Side-Chain Swaps on a Small Helical Binder for a Lactadherin-like Target

The target was a lactadherin-like protein from the coral Montipora foliosa, and the sequence used may be one domain of it. The binder was a minibinder of 72 residues. Both the structures and the binding outcomes described here were computed; none was measured in a laboratory.

Target: MSKPHVPYGTKRYRDREKQGDCIDWDLGMENGLIPYERITASSAYPSDQTRFGRLNDVRGSWCGHWEIANKYLQIDLQSLHVICAVSTQGHPAGHRWVKKYTLQSSIDNKRWTDYKENGLVKIFDGNNDGNTAKKNVLSNVLITRWLRFVVKDYYFEPCMRT

Starting design: MSNLLFRFLSNSSDENREELRLIAEALQAFVKKYGDLSPKRIENLLQQVKDQFDLTDEEYEQLKREFDLEAQ

Predicted complex (target, then binder):
Amino acid sequence: MSKPHVPYGTKRYRDREKQGDCIDWDLGMENGLIPYERITASSAYPSDQTRFGRLNDVRGSWCGHWEIANKYLQIDLQSLHVICAVSTQGHPAGHRWVKKYTLQSSIDNKRWTDYKENGLVKIFDGNNDGNTAKKNVLSNVLITRWLRFVVKDYYFEPCMRT
Amino acid sequence: MSNLLFRFLSNSSDENREELRLIAEALQAFVKKYGDLSPKRIENLLQQVKDQFDLTDEEYEQLKREFDLEAQ
């Protein structure tokens, strides 16, 4: 019965409130684990290609073509992942960013569903400048292999890194 | 409206089971990363997956079986 008196996480070990929250979501975008051919889009300007769609890339950003009604950046995670949070940035030069977006997911890259909270398609608040990363936590767990960031509102041009 | 519902209903049982196994595998990887999730939180996680994919009760029970197998 003589346990060491070390307070080894006894109070907080099992009752931590990390439900539905990914502590360190690493999609492999920023560190390059997702190869460029896995990052696609509905459209892109020639100077704003999907290869610039990674968080903290200082060279540029993906920018969708303003004429195309369904603007999205798409990522193949290469296997099913639980997604609890996403982060976005605008264009590193400033003056261009996605203000609002929804998420779509697919496990076969053919059939797509909108991510919903409380029975409604969740519209996330995105960025309000070019470089500040905005993290959005999902209230519901999302399991997917393919993930789309679908632009719903933007300032100047629909540019995004994620 | 559920893509998963139509896909599972129109696919063979082998394909459906494999998709549920892959979901269970991803769930277990998540649970292991978080460590010691409570049984209640795991139950909530499984229920959220049922809702995401609009699983039938039969598919949900299969998901739970696959989840338990992946724990080993």

The starting design placed an N-terminal loop and its first two helices against the target. In helix 1, the binder's A26, L27 and F30 lay against target residues L80, I143, and V82 with C84, while Y34 met target I23. In helix 2, L45 and Q48 met target V141, V49 and F53 met target I143, and Q52 touched target L142 and I143. The side chains of Q48 and Q52 also hydrogen-bonded to the target's backbone, at V141 and I143. In the loop, the binder's R7 lay against target R111, a residue of like charge. Each mutant below changed the best design so far, and its swaps were kept only if it was predicted to bind better.

1. The first mutant combined N3→D in the loop, L22→I in helix 1 and N44→R in helix 2. N3 and N44 had no lasting contact with the target, and L22 only grazed target L80. The predicted binding call for the three swaps was a loss, and the starting design remained the best. Yet contacts had been added: D3 hydrogen-bonded through its backbone to target R111, I22 sat against target L80, and R44 formed a salt bridge with target D21. The binder had also shifted, and Q48 had lost its hydrogen bond to the backbone of target V141, which may have outweighed the additions.

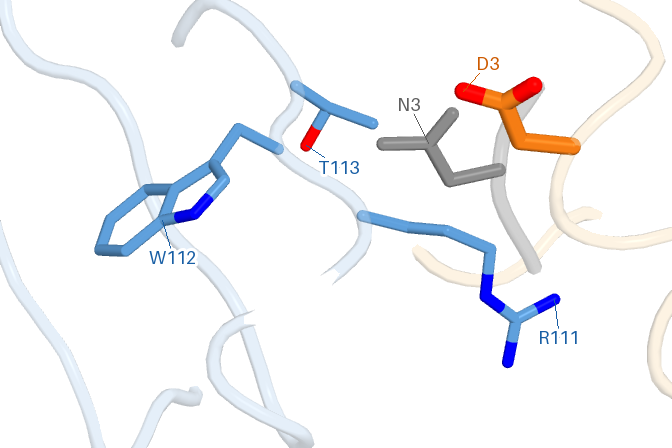
Close-up of N3→D near target residues R111, W112 and T113, with the old side chain in gray, the new one in orange and the target's residues in blue. These views use one predicted model apiece and draw its polar contacts as dashes; the text follows the consensus of the predictions, so the two can differ.

2. The next mutant carried Y34→T at the end of helix 1, where the tyrosine lay against target I23, and L45→G in helix 2, where the leucine covered target V141. With both swaps made, the binder's affinity was predicted to slip, so neither was kept. T34 no longer reached the target, and G45 scarcely met V141. Contacts from A26 and V49 also disappeared as the binder moved, although K33 and Q48 gained some. The likely reason is that both new side chains were too small to replace the surface that was lost.

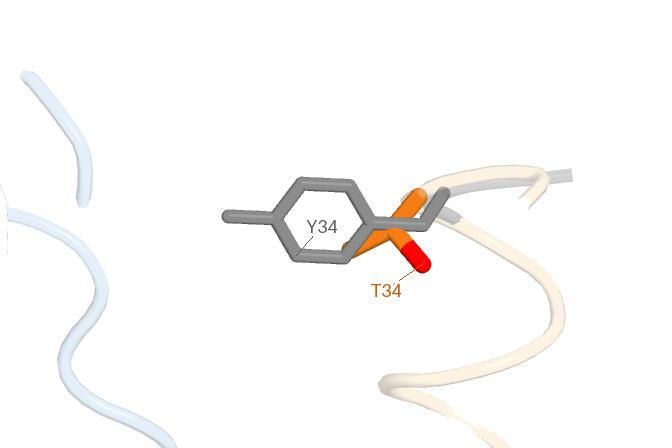
Close-up of Y34→T, with the old binder laid onto the new pose; no target residue is close enough to be drawn.

3. This mutant paired S10→E in the loop, where the serine touched nothing on the target, with V49→T in helix 2, where the valine lay against target I143. The pair was predicted to yield a tighter binder of the target, and it became the best design so far. E10 still touched nothing, T49 kept the contact with I143, and the binder's F6 now rested against target R111. Threonine is close to valine in size, which probably explains why the contact survived, but the contacts do not show which swap brought the gain.

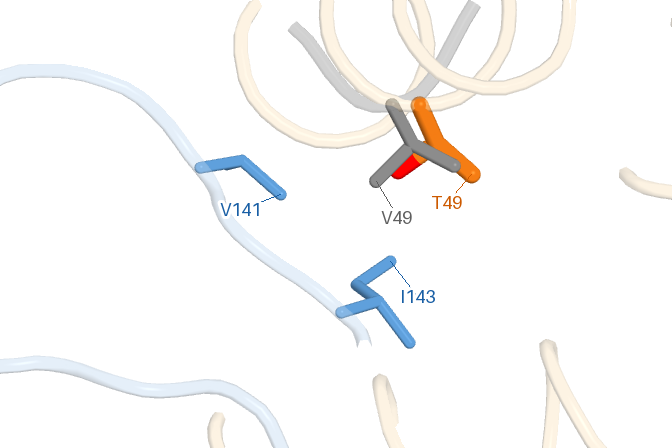
Close-up of V49→T beside target residues V141 and I143.

4. Two aromatic positions changed together: Y34→F and, in helix 2, F53→W. In the best design so far, Y34 hydrogen-bonded to the backbone of target D21 and touched target D21, C22 and W25, while F53 lay against target I107 and I143. The predicted binding call was a large loss, and both swaps were dropped. The modelled complex was too uncertain for its new contacts to be read. Phenylalanine lacks the hydroxyl that let tyrosine hydrogen-bond, and tryptophan is bulkier than phenylalanine; either could have contributed.

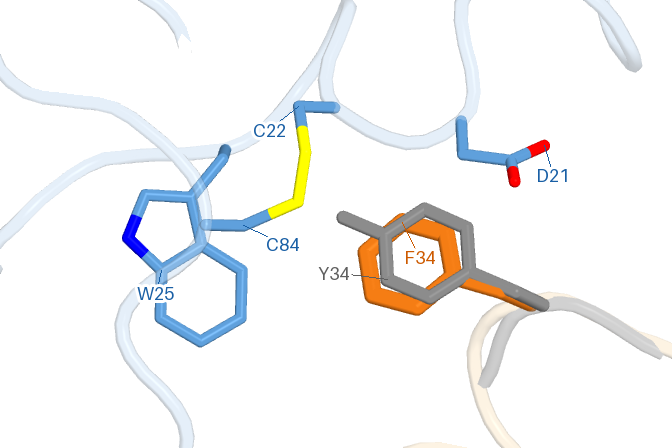
Close-up of Y34→F laid onto the earlier design's pose, near target residues D21, C22, W25 and C84.

5. Neighbors in helix 2 were swapped here, Q48→Y and T49→W. Q48 rested on target V141 and hydrogen-bonded to its backbone, and T49 lay against target I143. With these swaps, affinity was predicted to slip far below that of the best design so far, which stayed in place. Again the model settled on no trustworthy arrangement. Two large aromatic rings probably asked for more room than this closely held surface offered, though the pair cannot be separated.

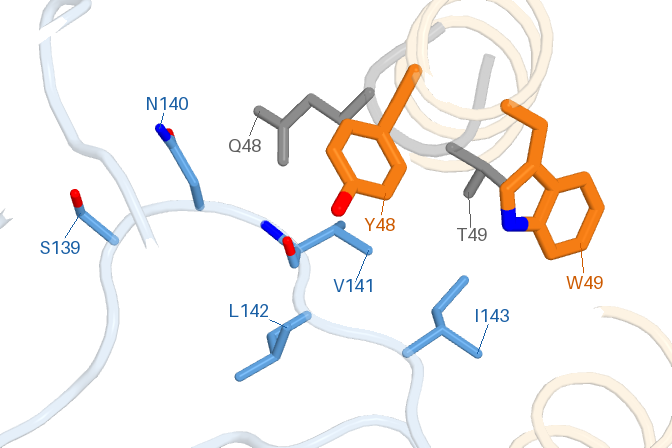
Close-up of Q48→Y and T49→W laid onto the earlier design's pose, near target residues S139, N140, V141, L142 and I143.

6. The sixth mutant joined F6→Y in the loop to Y34→Q in helix 1. F6 touched target I107 and R111 and hydrogen-bonded to R111 through its backbone; Y34 had the contacts with target D21, C22 and W25 described above. The two swaps were predicted to yield a tighter binder, and both were carried forward. Y6 kept its contact with R111, while the side chain of Q34 hydrogen-bonded to the backbone of target C22 and I23. This came despite the loss of a salt bridge between the binder's R41 and target D21. Glutamine's polar amide suits exposed backbone, a plausible source of the gain, though F6→Y was not tested apart from it.

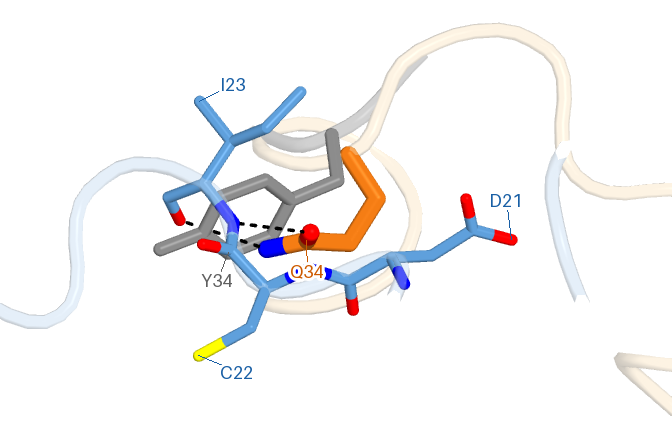
Close-up of Y34→Q, with the old binder laid onto the new pose, near target residues D21, C22 and I23.

7. N3→D returned, now with Q34→P. In the best design so far, N3 touched target R111 and its side chain hydrogen-bonded to that residue's backbone, while Q34 held the backbone of target C22 and I23. The predicted binding call was a large loss, and the best design was unchanged. D3 only skimmed R111, and P34 made no lasting contact. Proline's side chain cannot hydrogen-bond, so the loss of Q34's contacts is a likely cause.

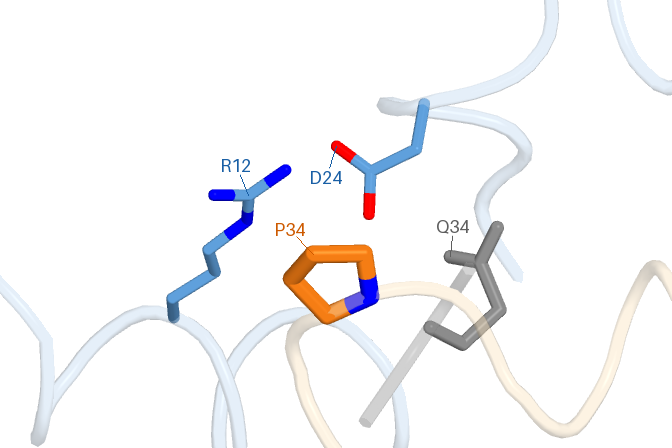
Close-up of Q34→P, with the old binder laid onto the new pose, near target residues R12 and D24.

8. Helix 1 took both swaps in this mutant: L27→M, where the leucine lay against target I143, and Q34→E, where the glutamine held the backbone of C22 and I23. The binder's affinity was predicted to be preserved, and with no gain the swaps were not kept. M27 still covered I143. E34 kept a hydrogen bond to the backbone of C22 but came near target D21, which is also negative, and Y6 lost its contact with R111. The retained hydrogen bond may have offset the unfavorable pairing of charges.

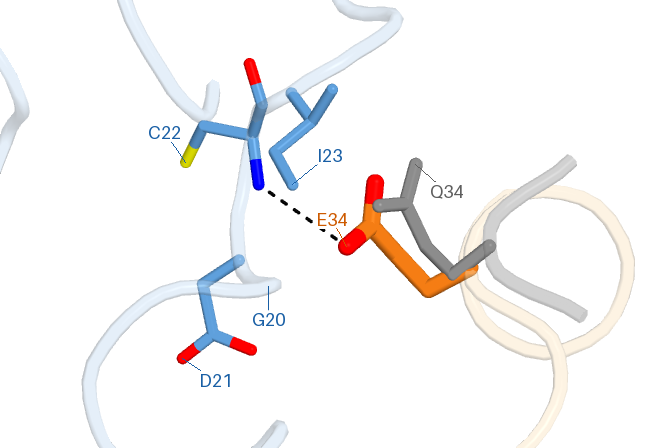
Close-up of Q34→E near target residues G20, D21, C22 and I23.

9. I23→W in helix 1 was combined with Q48→Y in helix 2. The binder's I23 only brushed target L80 and I143, whereas Q48 rested on V141 and hydrogen-bonded to its backbone. The mutant was predicted to be a far looser binder of the target, and it was set aside. No reliable arrangement emerged from the model, so the new contacts are unknown. Added bulk at both positions is the simplest explanation, without assigning the loss to either one.

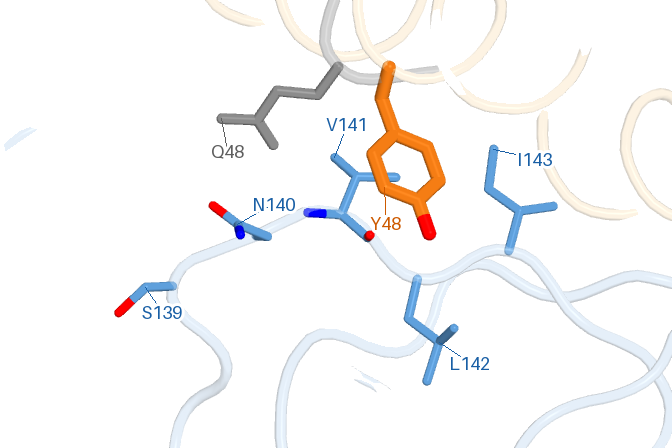
Close-up of Q48→Y laid onto the earlier design's pose, near target residues S139, N140, V141, L142 and I143.

10. Here L27→I was made together with R41→Y in helix 2. L27 lay against target I143, and R41 came only lightly near target E17 and D21. The predicted binding call was no change, and the best design so far stood. I27 still met I143, and Y41 found target R16 instead. Isoleucine is as greasy as leucine and similar in size, which fits the unchanged contact.

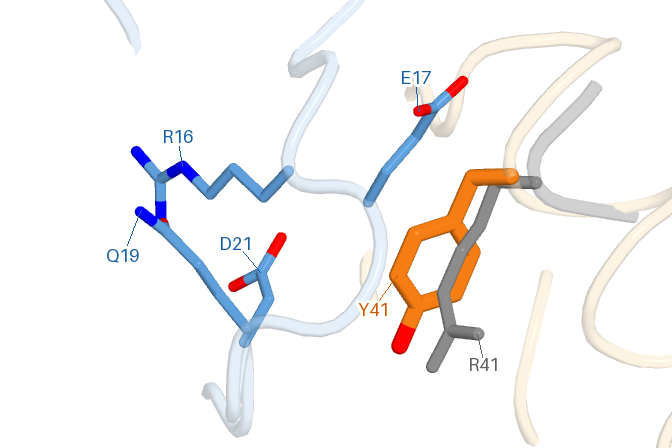
Close-up of R41→Y near target residues R16, E17, Q19 and D21.

11. The next pair was Y6→F in the loop, where the tyrosine lay against target R111, and F30→Y in helix 1, where the phenylalanine covered target V82 and C84. With both made, affinity was predicted to be preserved, and neither was adopted. F6 and Y30 kept all of those contacts, and R41 gained a salt bridge with target D21 and a hydrogen bond to the backbone of target R16. At both positions an aromatic ring was retained, which probably explains the small effect.

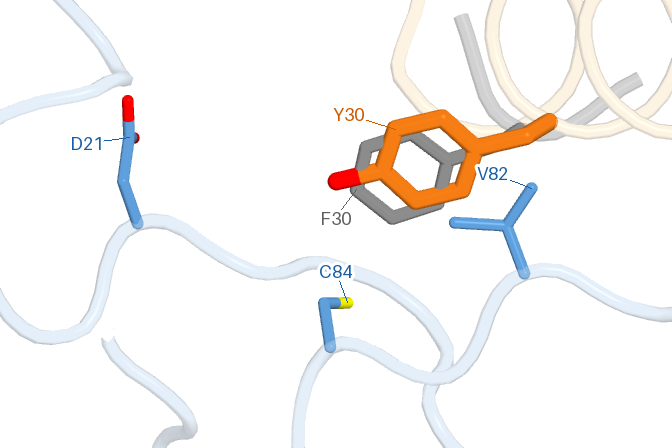
Close-up of F30→Y near target residues D21, V82 and C84.

12. Three swaps came together: L4→M in the loop, L22→A and F30→E in helix 1. L4 touched target I107, L22 grazed target L80, and F30 covered V82 and C84. They were predicted to yield a far looser binder, and the best design did not change. M4 slid to a faint contact with target T113, A22 still grazed L80, and E30 kept V82 but lost C84. Q34 also lost its hydrogen bond to the backbone of I23. A charged side chain is a poor match for a greasy patch, so F30→E is a reasonable suspect, though not an isolated one.

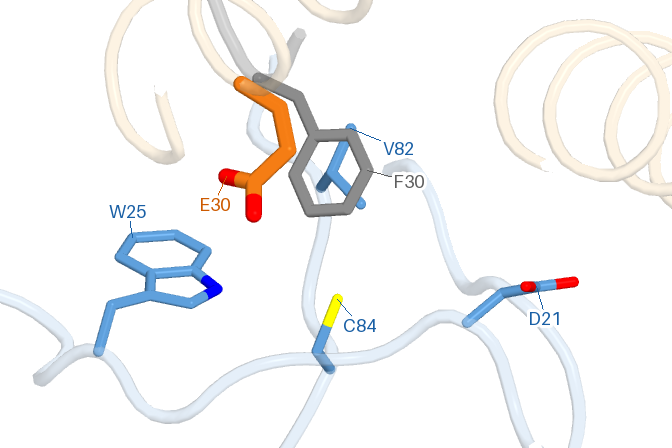
Close-up of F30→E near target residues D21, W25, V82 and C84.

13. This mutant held L4→I and R7→H in the loop and F30→L in helix 1. L4 touched target I107, R7 touched I107 while lying near the like-charged R111, and F30 covered V82 and C84. The predicted binding call was a large loss, and none of the swaps was kept. I4 and H7 had no lasting contact, L30 reached only V82, and Q34 again lost its hydrogen bond to I23. Leucine is greasy but lacks the aromatic ring, which may be why C84 was left uncovered.

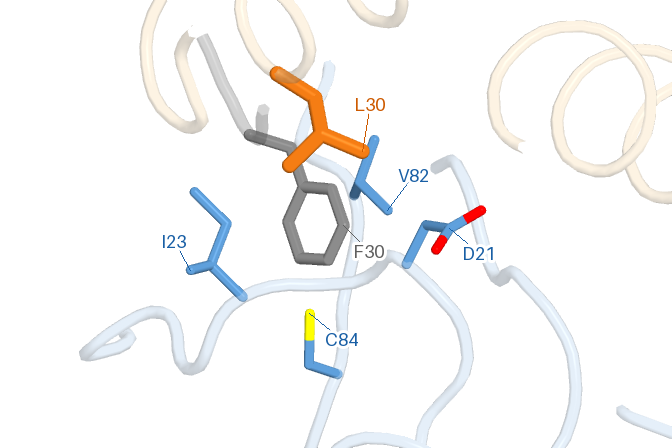
Close-up of F30→L near target residues D21, I23, V82 and C84.

14. Q34→K, D36→E and Q52→Y were combined next. Q34 held the backbone of C22 and I23, D36 touched target Y13, and Q52 lay against L142 and I143 with a hydrogen bond to the backbone of I143. With all three, affinity was predicted to slip by a large margin, and the best design was kept. Y52 actually added contacts, including a hydrogen bond to target S105. K34 moved to the backbone of D21 and to W25, however, E36 touched nothing, and the binder's L27, L45 and Q48 all lost contacts. The gains at one position probably did not make up for those losses.

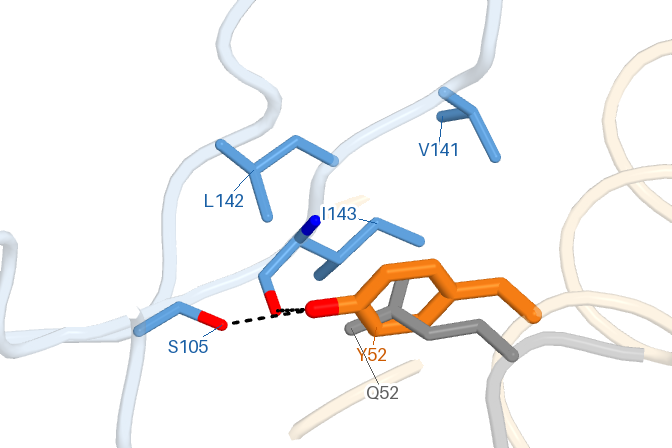
Close-up of Q52→Y near target residues S105, V141, L142 and I143.

15. N3→D appeared again, with L4→N beside it and L63→F in helix 3. N3 was held to target R111, L4 touched I107, and L63 did not touch the target. The three swaps were predicted to yield a tighter binder, and they became part of the best design so far. None of the new side chains had a lasting contact with the target. Instead, the binder shifted: F8 met I107, I23 met I143, and R41 formed a salt bridge with D21, while Y6 and Q52 each lost a contact. The shift may explain the gain, but the contacts do not say which swap caused it.

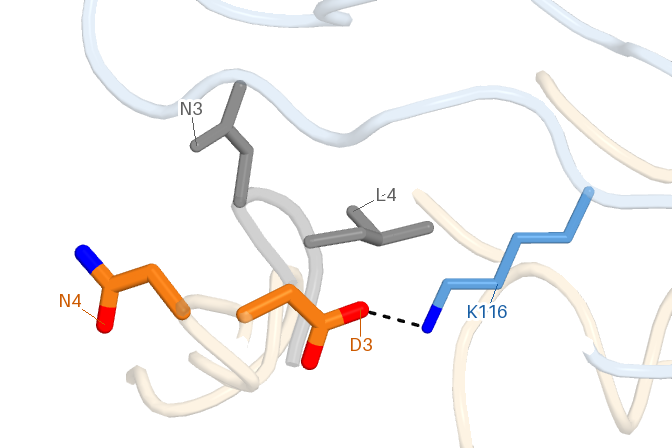
Close-up of N3→D and L4→N, with the old binder laid onto the new pose, near target residue K116.

16. The mutant here carried L27→I and Q34→T, both in helix 1. L27 lay against I143, and Q34 touched D21, C22 and I23 while hydrogen-bonding to the backbone of the last two. The predicted binding call was a large loss, and the swaps were discarded. I27 kept I143, but T34 touched nothing, and the binder sat differently on the target. Threonine's side chain is shorter than glutamine's, a likely reason the backbone went unheld.

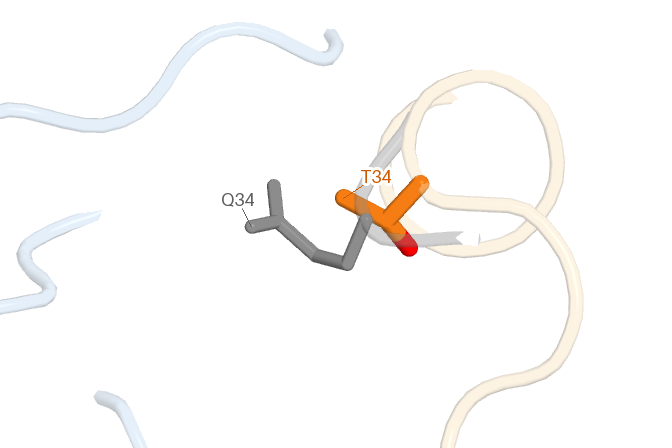
Close-up of Q34→T, with the old binder laid onto the new pose; no target residue is close enough to be drawn.

The overall best was therefore the fifteenth mutant, predicted to bind far better than the starting design. It carried N3→D, L4→N, F6→Y, S10→E, Y34→Q, V49→T and L63→F.

Final design: MSDNLYRFLENSSDENREELRLIAEALQAFVKKQGDLSPKRIENLLQQTKDQFDLTDEEYEQFKREFDLEAQ

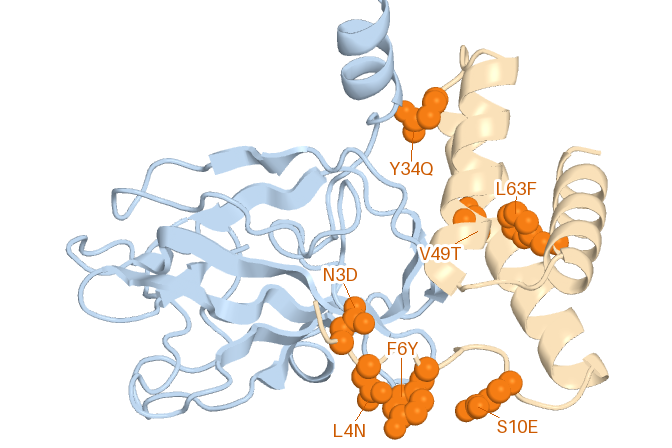
The whole final complex, with the target in pale blue, the binder in pale orange and the side chains that differ from the start shown as orange spheres.

What this target wants from a binder, as far as the predictions favor anything, is a greasy core framed by side chains that hold its backbone. Position 30 called for an aromatic ring against target V82 and C84: phenylalanine and tyrosine served equally, while glutamate and leucine appeared only in mutants with large losses. Position 27 needed a greasy side chain against I143, and leucine, methionine and isoleucine all kept that contact. Position 34 favored a polar side chain long enough to hold the backbone of C22 and, ideally, I23. Glutamine did this best and glutamate held its own, whereas proline, threonine and lysine came with losses.

In helix 2, glutamines at 48 and 52 held the backbone of V141 and I143. Tyrosine at 48 came with a large loss twice, each time beside a new tryptophan, so bulk there is best avoided, with some doubt. Position 49 accepted valine or threonine, and position 45 probably needs leucine's surface against V141. An arginine at 41 can pair with the negative D21, but that salt bridge came and went without deciding the outcome. The loop is the least settled region: N3→D appeared in both losing and gaining mutants, and its effect remains unresolved, as does that of L4→N. Above all, the predictions warn against trading an established backbone hydrogen bond or greasy contact for a new contact elsewhere.